User: The site on this target sets two demands at once. A helix offers greasy leucine and isoleucine side chains, but arginines and a lysine crowd around them. A binder has to cover the grease without leaving the positive charge unanswered. The target is a polymerase nucleotidyl transferase domain-containing protein from Candidatus Amesbacteria, and the binder is a 93-residue miniprotein.
Target sequence: MGTDQIISAIKPVLLKHGVMKAELFGSAARGEMGPGSDVDVLVELPKKTGLLDLIRLRRDLKTRLERNVDVVTYRALNSRLIPYVMADTMRVI
Starting binder sequence: MKLDLKEAAQYIYEFFYGDGDGGYVSVEEVDDDDEYVNINFKNIPGIILRIKKKILAEIYDLKKNGELSEEVLEEILEKNAEDVVIYPDELNQ

In silico complex, binder last:
């Protein structure tokens, strides 16, 4: 599954969950996915979103893609991760 | 029990964010009421997961017995936990 196919697959799921902004990062964004690679997604969720909402989102994304999805919020980024995450992203929403 | 609760909370953290060095999770008991605890994720300020101590103990036991799967953990959290979300930028502190 290529990067564009991933974007098309996850965009409806993200919108259903109220995601306001989303970007792929990591190998999926660079088109460098191997078999069984996780899909890394950076998301902005509504202000009242809690951890249980992330469980539901991650579960739905995993179901849609049939592979593990790592969901990171912009709030959870730390200074050591920012250069890696933001170096190569692909806009989804 | 106190160590077990923090270790159980670490399993929850690792489910969302992968392995950490153990410094990102703290468990705070509610005063004289030891039925509930607040789990704070230090790398995600303003998000607290509230859950019964008994349920954390069950999570710990399931992990130690090799019975804690991603699906089991999600079900336990959805049924037994509550998000408490505090947005620091809205508190004007």
């Amino acid at each position: 599954m290529g990067t564009d196919q991933i974007i098309s697959a996850i965009k409806p799921v993200l919108l259903k969950h109220g995601v306001m902004k989303a970007e792929l990062f990591g190998s999926a964004a660079r088109g460098e996915m191997g078999p069984g690679s996780d899909v890394d997604v950076l998301v902005e969720l509504p202000k009242k979103t809690g951890l249980l909402d992330l469980i539901r989102l991650r579960r739905d994304l995993k179901t849609r893609l049939e592979r593990n999805v790592d969901v990171v919020t912009y709030r959870a980024l730390n200074s050591r991760l920012i250069p890696y995450v933001m170096a190569d992203t692909m806009r989804v929403i | 029990m106190k160590l077990d609760l923090k270790e159980a909370a670490q399993y929850i953290y690792e489910f969302f964010y992968g392995d950490g060095d153990g410094g990102y999770v703290s468990v705070e008991e509610v005063d004289d009421d030891d039925e509930y605890v607040n789990i704070n994720f230090k790398n995600i300020p303003g998000i607290i997961l509230r859950i019964k101590k008994k349920i954390l103990a069950e999570i710990y036991d399931l992990k130690k017995n090799g019975e804690l799967s991603e699906e089991v953990l999600e079900e336990i959290l959805e049924k037994n936990a509550e998000d408490v979300v505090i947005y620091p930028d809205e508190l004007n502190q």
How does the starting binder meet those demands?

Advisor: It splits the work. Against the target's Leu51, Leu52 and Ile55 it sets Phe16 from its first helix, Phe41 and Leu49 from its strands, and Leu77 from its third helix. Glu78, also on helix 3, forms salt bridges with the target's Arg56 and Arg59. Asp83, on strand 4, uses its side chain to hydrogen-bond the backbone of Leu51 and Leu52, though it sits near the target's like-charged Asp53. All of this is computed: the structures are models, and the binding outcomes are predictions with no laboratory affinity measurements behind them.

User: Start with Phe16 to Tyr, on helix 1. The phenylalanine lies against the target's Leu51 and Ile55. Is predicted binding diminished in this design?

Advisor: Yes, it is diminished, so Phe16 stays. The model finds no reliable placement for the tyrosine variant. A likely reason is that the added hydroxyl brings polarity to a spot lined with aliphatic side chains.

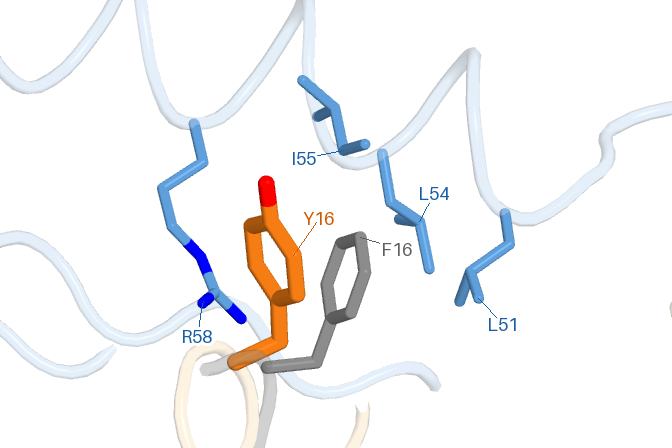
Phe16 to Tyr, with the old side chain in gray, the new one in orange and the target's Leu51, Leu54, Ile55 and Arg58 in blue. These views use one predicted model apiece and draw its polar contacts as dashes; some don't hold up in repeat predictions, and the text doesn't count them.

User: Next, three substitutions together: Asn43 to Glu in a loop, and Glu70 to Leu and Glu75 to Asp on helix 3. Asn43 only grazes the target's Arg75, Glu70 has slight contact with Lys62 and Asn68, and Glu75 has no lasting contact. Which is predicted to bind more tightly, this design or the parent sequence?

Advisor: The triple variant, so all three substitutions carry forward. The modelled pose shifts. Glu43 now rests on the target's Ala76, Leu70 lies along Arg58, and Asp75 makes light contact with Arg59. Nearby, the binder's Ile44 reaches Gly50 and Leu51, and Pro45 covers Arg75. The broader contact probably helps, but the three changes can't be credited separately.

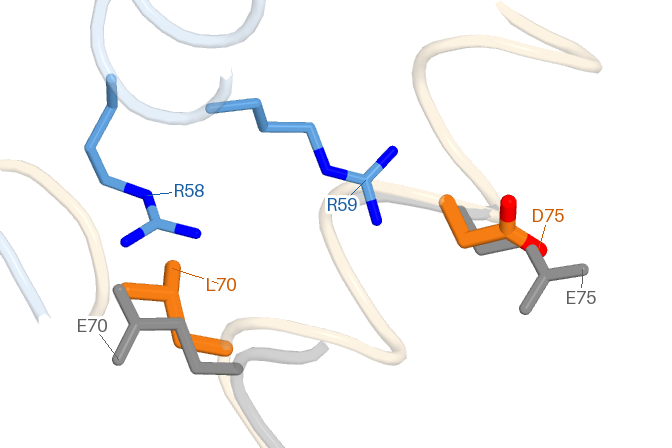
Glu70 to Leu and Glu75 to Asp, shown near the target's Arg58 and Arg59.

User: Now Glu71 to His on helix 3, with Glu82 to Ile on strand 4. Glu71 forms salt bridges with the target's Arg58 and Lys62, while Glu82 just brushes Leu52. True or false: the pair strengthens predicted binding.

Advisor: False; predicted binding gets far weaker, and both glutamates stay. No dependable pose emerges. Histidine can't supply glutamate's full negative charge to Arg58 and Lys62, which may explain much of the loss, though Ile82 could contribute.

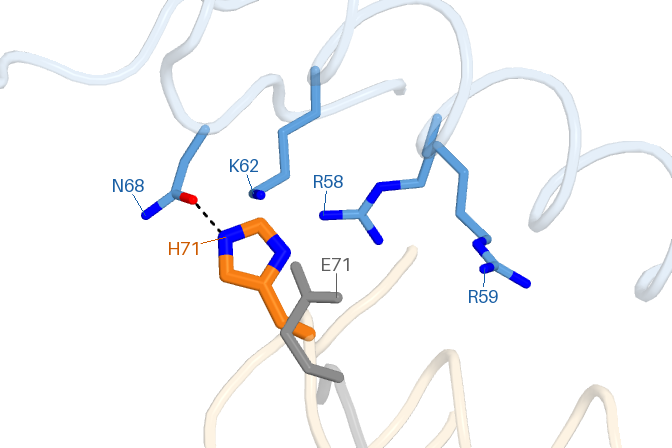
Glu71 to His, shown with the target's Arg58, Arg59, Lys62 and Asn68.

User: Tyr17 to Asn on helix 1, plus Asp75 back to Glu on helix 3. Tyr17 sits against the target's Ala76, and Asp75 lightly touches Arg59. Quick check on predicted binding: gain, loss or wash?

Advisor: A large loss, so Tyr17 and Asp75 remain. The model no longer places the binder with confidence. Asparagine is smaller and more polar than tyrosine, so it probably covers Ala76 poorly. The return to Glu75 may matter too; this design can't separate them.

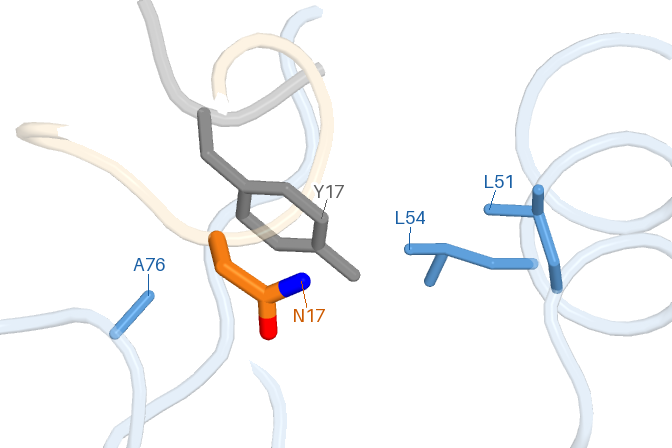
Tyr17 to Asn, shown with the target's Leu51, Leu54 and Ala76.

User: A gentler-looking set: Tyr17 to Phe, with Lys42 to Arg and Ile44 to Leu in the loop. Tyr17 covers the target's Ala76, Ile44 meets Gly50 and Leu51, and Lys42 has no steady contact. Does this cost anything in predicted binding?

Advisor: Yes, a great deal, and the parent sequence is kept. Again there is no trustworthy pose. Every replacement resembles what it replaces, so simple chemistry doesn't identify the culprit. Losing the tyrosine hydroxyl or reshaping residue 44 are both possibilities.

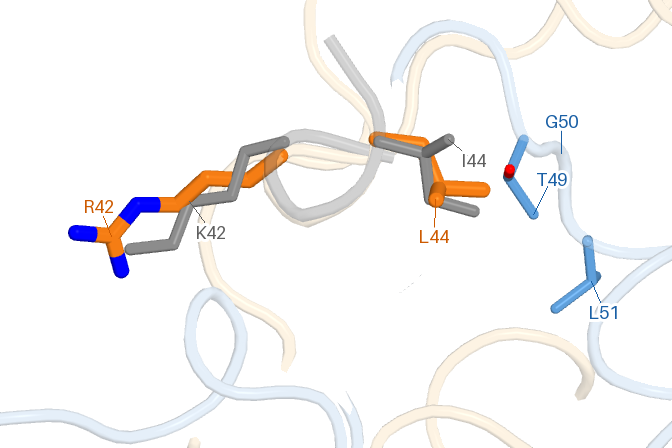
Lys42 to Arg and Ile44 to Leu, shown near the target's Thr49, Gly50 and Leu51.

User: Suppose Glu74 to Asp, on helix 3, were present alone. Glu74 lies against the target's Ile55 and forms salt bridges with Arg58 and Arg59. Would this be a poorer binder by prediction?

Advisor: Yes, a far poorer one, so Glu74 stays. The model can't settle the aspartate version at the site. The charge is unchanged, but the side chain is one carbon shorter, so reach is the likely difficulty.

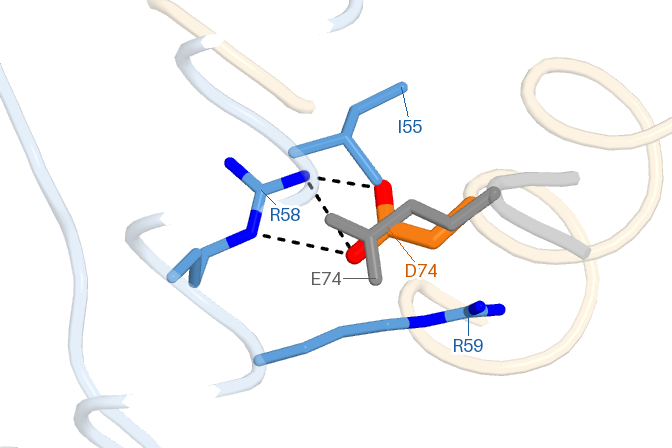
Glu74 to Asp, shown with the target's Ile55, Arg58 and Arg59.

User: Val25 to Glu, on strand 1. Val25 has no steady contact with the target. Is predicted binding diminished?

Advisor: Yes, severely, and Val25 is retained. No confident placement comes back. Interface contacts don't explain this, because there were none to lose. The effect may be indirect, with a charged side chain disturbing the binder's own fold.

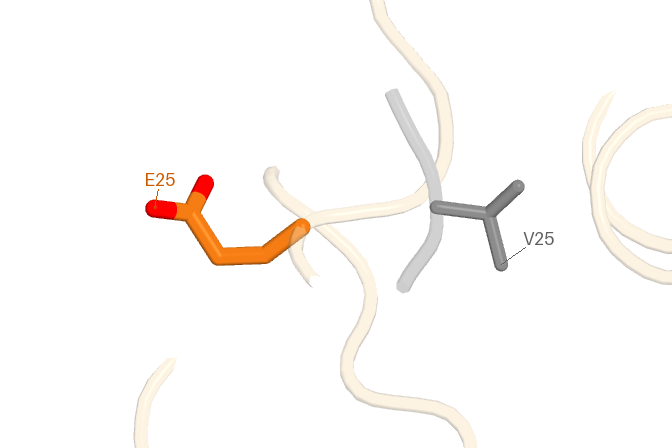
Val25 to Glu, at a position with no target residue close enough to draw.

User: Glu78 to Thr, on helix 3. In the current parent sequence, Glu78 forms a salt bridge with the target's Arg59. Which is predicted to bind more tightly?

Advisor: Neither; they look about equal, and the parent sequence keeps Glu78. Threonine gives up the salt bridge but rests against Ile55 instead. One contact may roughly pay for the other, which suggests that charge isn't essential here.

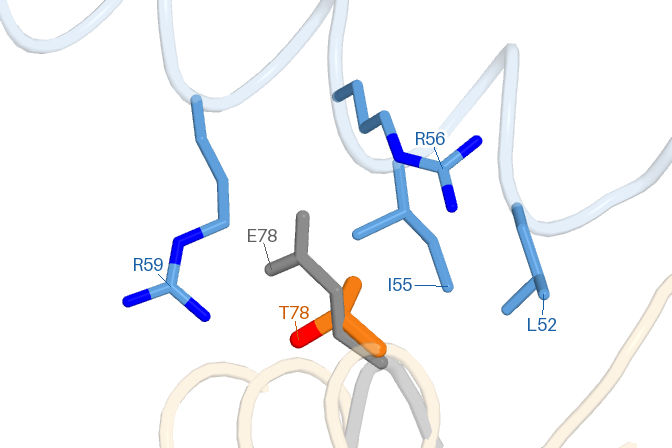
Glu78 to Thr, shown with the target's Leu52, Ile55, Arg56 and Arg59.

User: Three more: Ile47 to Glu and Leu49 to Glu on strand 3, with Ala81 to Val in a loop. Ile47 covers the target's Lys48, Thr49 and Gly50, Leu49 covers Leu52, and Ala81 only skims Leu52. True or false: predicted binding improves.

Advisor: False; it becomes far weaker, and none of the three is adopted. The pose is unreliable. Placing a charge against the nonpolar Leu52 is a probable penalty, although Glu47 and Val81 changed at the same time.

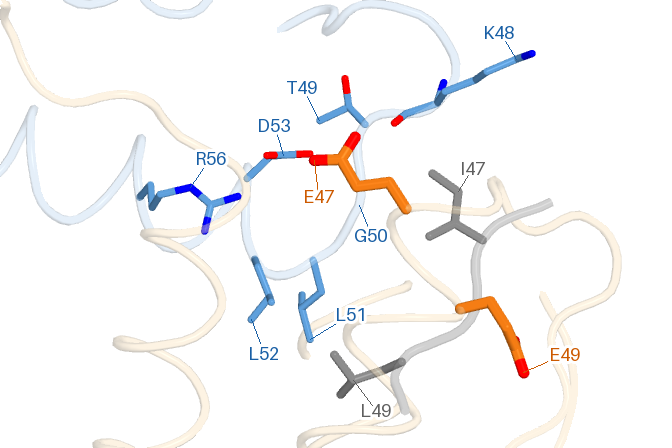
Ile47 to Glu and Leu49 to Glu, shown near the target's Lys48 through Asp53 and Arg56.

User: Ile47 to Thr on strand 3, Glu74 to Asp on helix 3, and Pro88 to Ala in a loop. Ile47 covers Lys48, Thr49 and Gly50; Glu74 touches Ile55 and pairs with Arg58 and Arg59; Pro88 makes no steady contact. Gain, loss or wash in the predictions?

Advisor: A large loss, so the parent sequence stands. The model offers no firm pose. Glu74 to Asp was predicted to be costly by itself, so it is probably enough to account for this. What Thr47 and Ala88 add stays unknown.

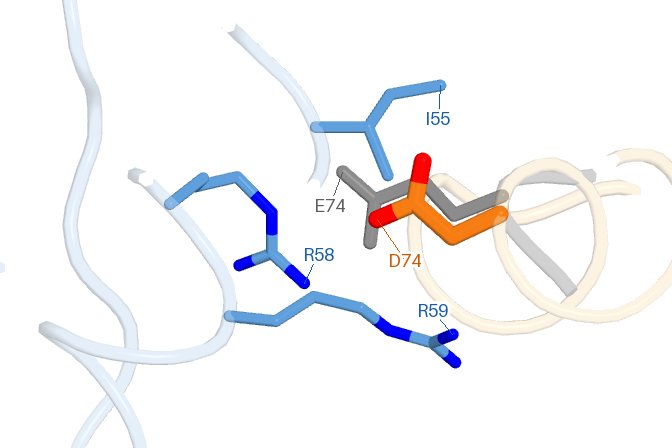
Glu74 to Asp in this triple variant, shown with the target's Ile55, Arg58 and Arg59.

User: Back to residue 78, this time Glu78 to Leu. The glutamate's contact is its salt bridge with the target's Arg59. Does the substitution cost predicted binding?

Advisor: No, it brings a large predicted gain, and Leu78 joins the parent sequence. The leucine spreads across Leu52, Ile55, Arg56 and Arg59. Meanwhile the binder's Asp75 forms a salt bridge with Arg59, and Glu71 hydrogen-bonds it through its backbone. Leucine probably suits the greasy patch better, while its neighbor answers the charge.

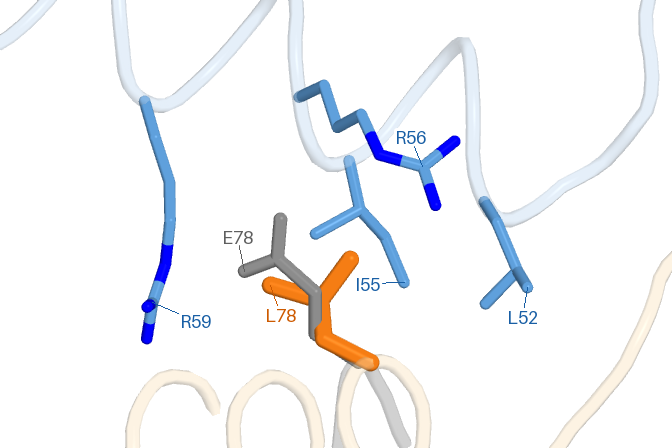
Glu78 to Leu, shown with the target's Leu52, Ile55, Arg56 and Arg59.

User: Suppose Pro45 to Asp, Leu49 to Ile and Leu77 to Phe were present together, in a loop, strand 3 and helix 3. Pro45 covers the target's Arg75, Leu49 covers Leu52, and Leu77 sits on Ile55. Would the binder be poorer by prediction?

Advisor: Yes, far poorer, and all three are dropped. Asp45 hardly touches Arg75, Ile49 moves its contact to Leu51, and Glu71 loses its backbone hydrogen bond to Arg59. Phe77 actually touches more, adding Leu51 and Leu52. Extra contact from a bulky ring evidently doesn't rescue the set, but the contacts don't show which change hurts most.

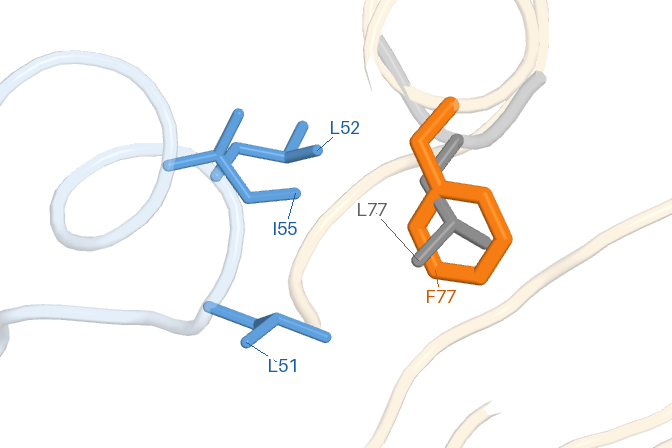
Leu77 to Phe, shown with the target's Leu51, Leu52 and Ile55.

User: Asp75 to Glu and Leu78 to Ala on helix 3, with Asp83 to Lys on strand 4. Asp75 pairs with the target's Arg59; Leu78 covers Leu52, Ile55, Arg56 and Arg59; Asp83 hydrogen-bonds the backbone of Leu51 and Leu52 and touches Gly50. Is predicted binding diminished?

Advisor: Yes, greatly, so the parent sequence is unchanged. No pose can be trusted. Alanine is too small to cover what leucine covered, and lysine reverses the charge at residue 83. Either could be responsible, as could Glu75.

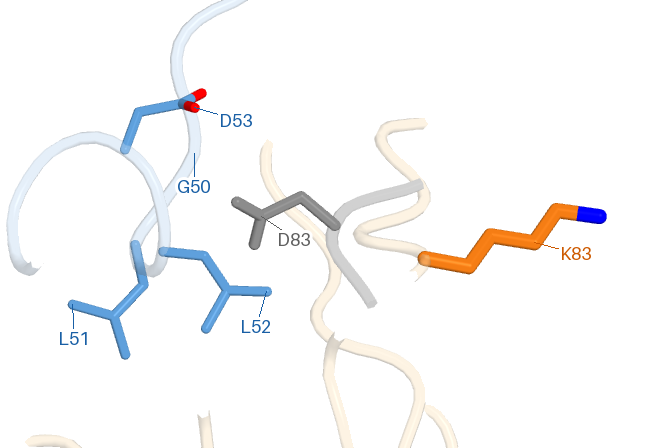
Asp83 to Lys, shown with the target's Gly50, Leu51, Leu52 and Asp53.

User: Now that Leu78 is in place, try Glu74 to Asp alone again. Glu74 rests on Ile55, Arg58 and Arg59 and forms salt bridges with both arginines. Which is predicted to bind more tightly?

Advisor: The parent sequence, by a wide margin, so Glu74 remains. Here the model does show the aspartate: it keeps Ile55 and the salt bridge with Arg58 but loses Arg59. Contacts from Ile44, Pro45 and the backbone of Glu71 also disappear. This fits the idea that the shorter acid can't reach both arginines.

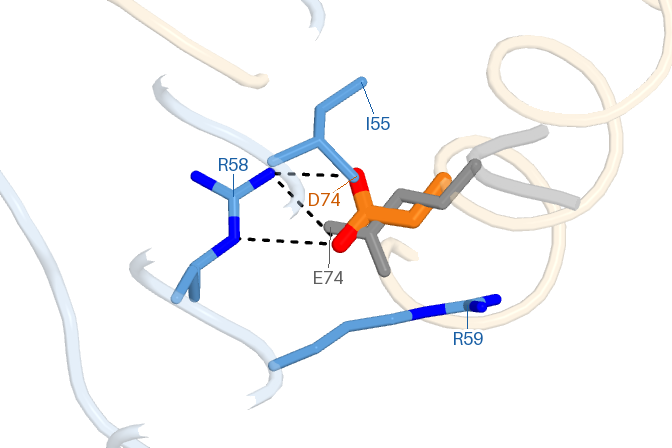
Glu74 to Asp beside Leu78, shown with the target's Ile55, Arg58 and Arg59.

User: Leu49 to Phe on strand 3, and Leu70 to Val on helix 3. Leu49 covers the target's Leu52, and Leu70 lies along Arg58. True or false: the pair strengthens predicted binding.

Advisor: False; it gets weaker, and both leucines stay. Phe49 touches Leu51 as well as Leu52, but Val70 scarcely meets Arg58. The smaller valine may account for the loss, though the pair leaves that open.

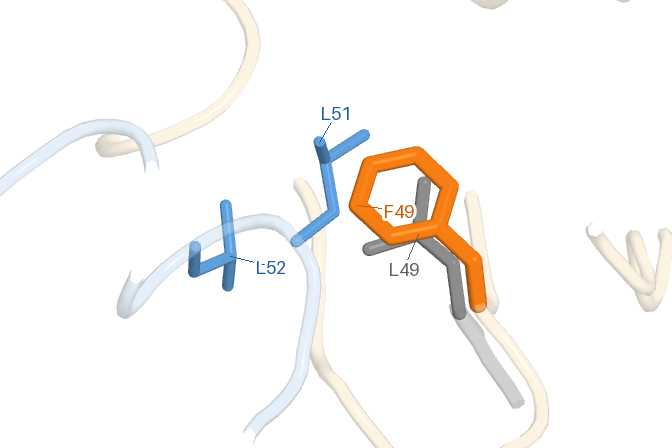
Leu49 to Phe, shown with the target's Leu51 and Leu52.

User: Phe41 to Met on strand 2, Ile47 to Ser on strand 3, and Gln93 to Trp at the chain's end. Phe41 sits on the target's Leu51, Ile47 covers Lys48, Thr49 and Gly50, and Gln93 has no steady contact. Gain, loss or wash by prediction?

Advisor: A loss, so none carries forward. Met41 and Ser47 both make only faint contact, and Trp93 still finds no lasting partner. Serine is small and polar, so it probably gives up cover over the loop, but the methionine may share the blame.

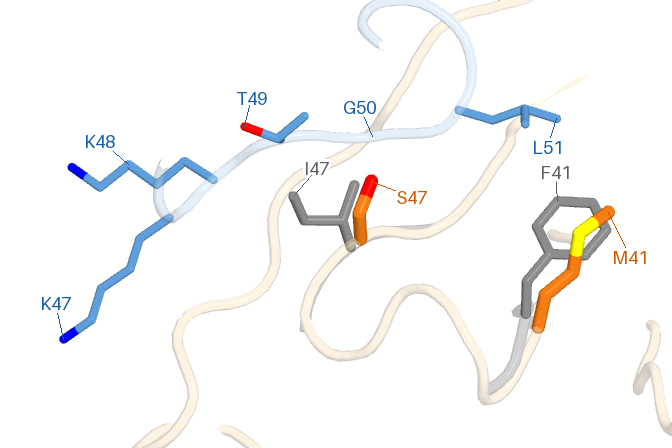
Phe41 to Met and Ile47 to Ser, shown near the target's Lys47 through Leu51.

User: Asp75 to Gln alone, on helix 3. Asp75 holds a salt bridge with the target's Arg59. Does the substitution cost predicted binding?

Advisor: Yes, heavily, and Asp75 stays. Gln75 has no steady contact, Glu74 and Leu78 both lose their packing against Arg59, and Ile44 comes away from Leu51. Glutamine is neutral, so the likeliest reason is that it can't replace the salt bridge.

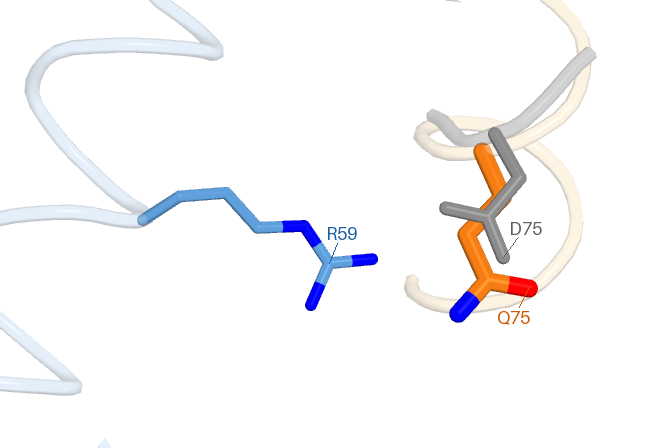
Asp75 to Gln, shown with the target's Arg59.

User: Suppose Phe41 to Met on strand 2 and Lys42 to Arg in the adjoining loop were present. Phe41 covers the target's Leu51, and Lys42 hydrogen-bonds Arg75 through its backbone. Would this be a poorer binder by prediction?

Advisor: No, a better one, and both substitutions are adopted. Met41 still covers Leu51, and Arg42 keeps the same backbone hydrogen bond. The listed contacts are unchanged, so they don't explain the gain or divide it between the two.

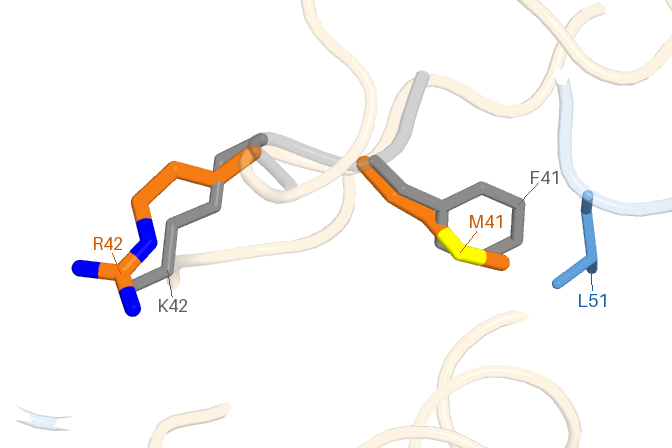
Phe41 to Met and Lys42 to Arg, shown near the target's Leu51.

User: Where does that leave the binder?

Advisor: This last variant is the overall best, and it is predicted to bind far better than the starting sequence. It carries Met41, Arg42, Glu43, Leu70, Asp75 and Leu78.
Final binder sequence: MKLDLKEAAQYIYEFFYGDGDGGYVSVEEVDDDDEYVNINMREIPGIILRIKKKILAEIYDLKKNGELSLEVLEDILLKNAEDVVIYPDELNQ

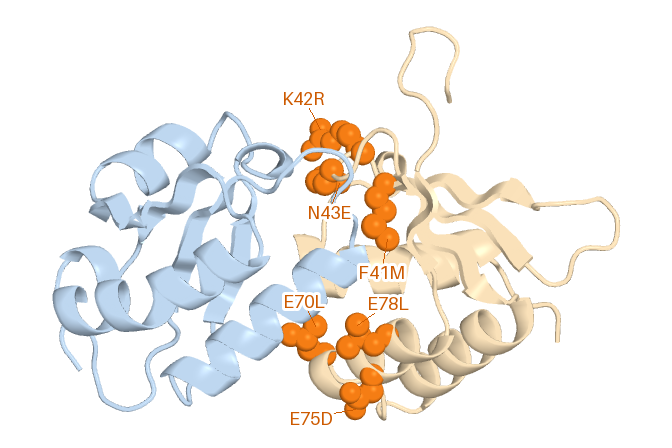
The whole final complex, with the target in pale blue, the binder in pale orange and the side chains that differ from the start as orange spheres.

User: So what does this target want from a binder?

Advisor: The predictions favor a greasy center with acids placed beside it. For the target's Leu51, Leu52 and Ile55, they favor nonpolar side chains at binder positions 16, 41, 49, 77 and 78. Phe16 is preferred over tyrosine, and Leu78 over glutamate or threonine. At 41, methionine serves in one pairing but not in another set, so its partners matter.

For Arg58, Arg59 and Lys62, they favor acids of particular length: Glu74 rather than aspartate, and Asp75 rather than glutamine. Glu71 also pairs with this group, though its replacement was tested only alongside another change. Asp83 suits the exposed backbone of Leu51 and Leu52, with the same caution.

At the edges, Ile47 covers the loop from Lys48 to Gly50, Tyr17 meets Ala76, and Leu70 lies along Arg58. Every set that altered them after they were in place scored no gain, but none was isolated.

What to avoid, by these predictions, is shortening Glu74, neutralizing Asp75, or adding charge at Val25 even though it lies away from the target. Nor should added contact be taken as proof of improvement: phenylalanine at 49 or 77 touched more of the target, yet each arrived in a set predicted to bind less well.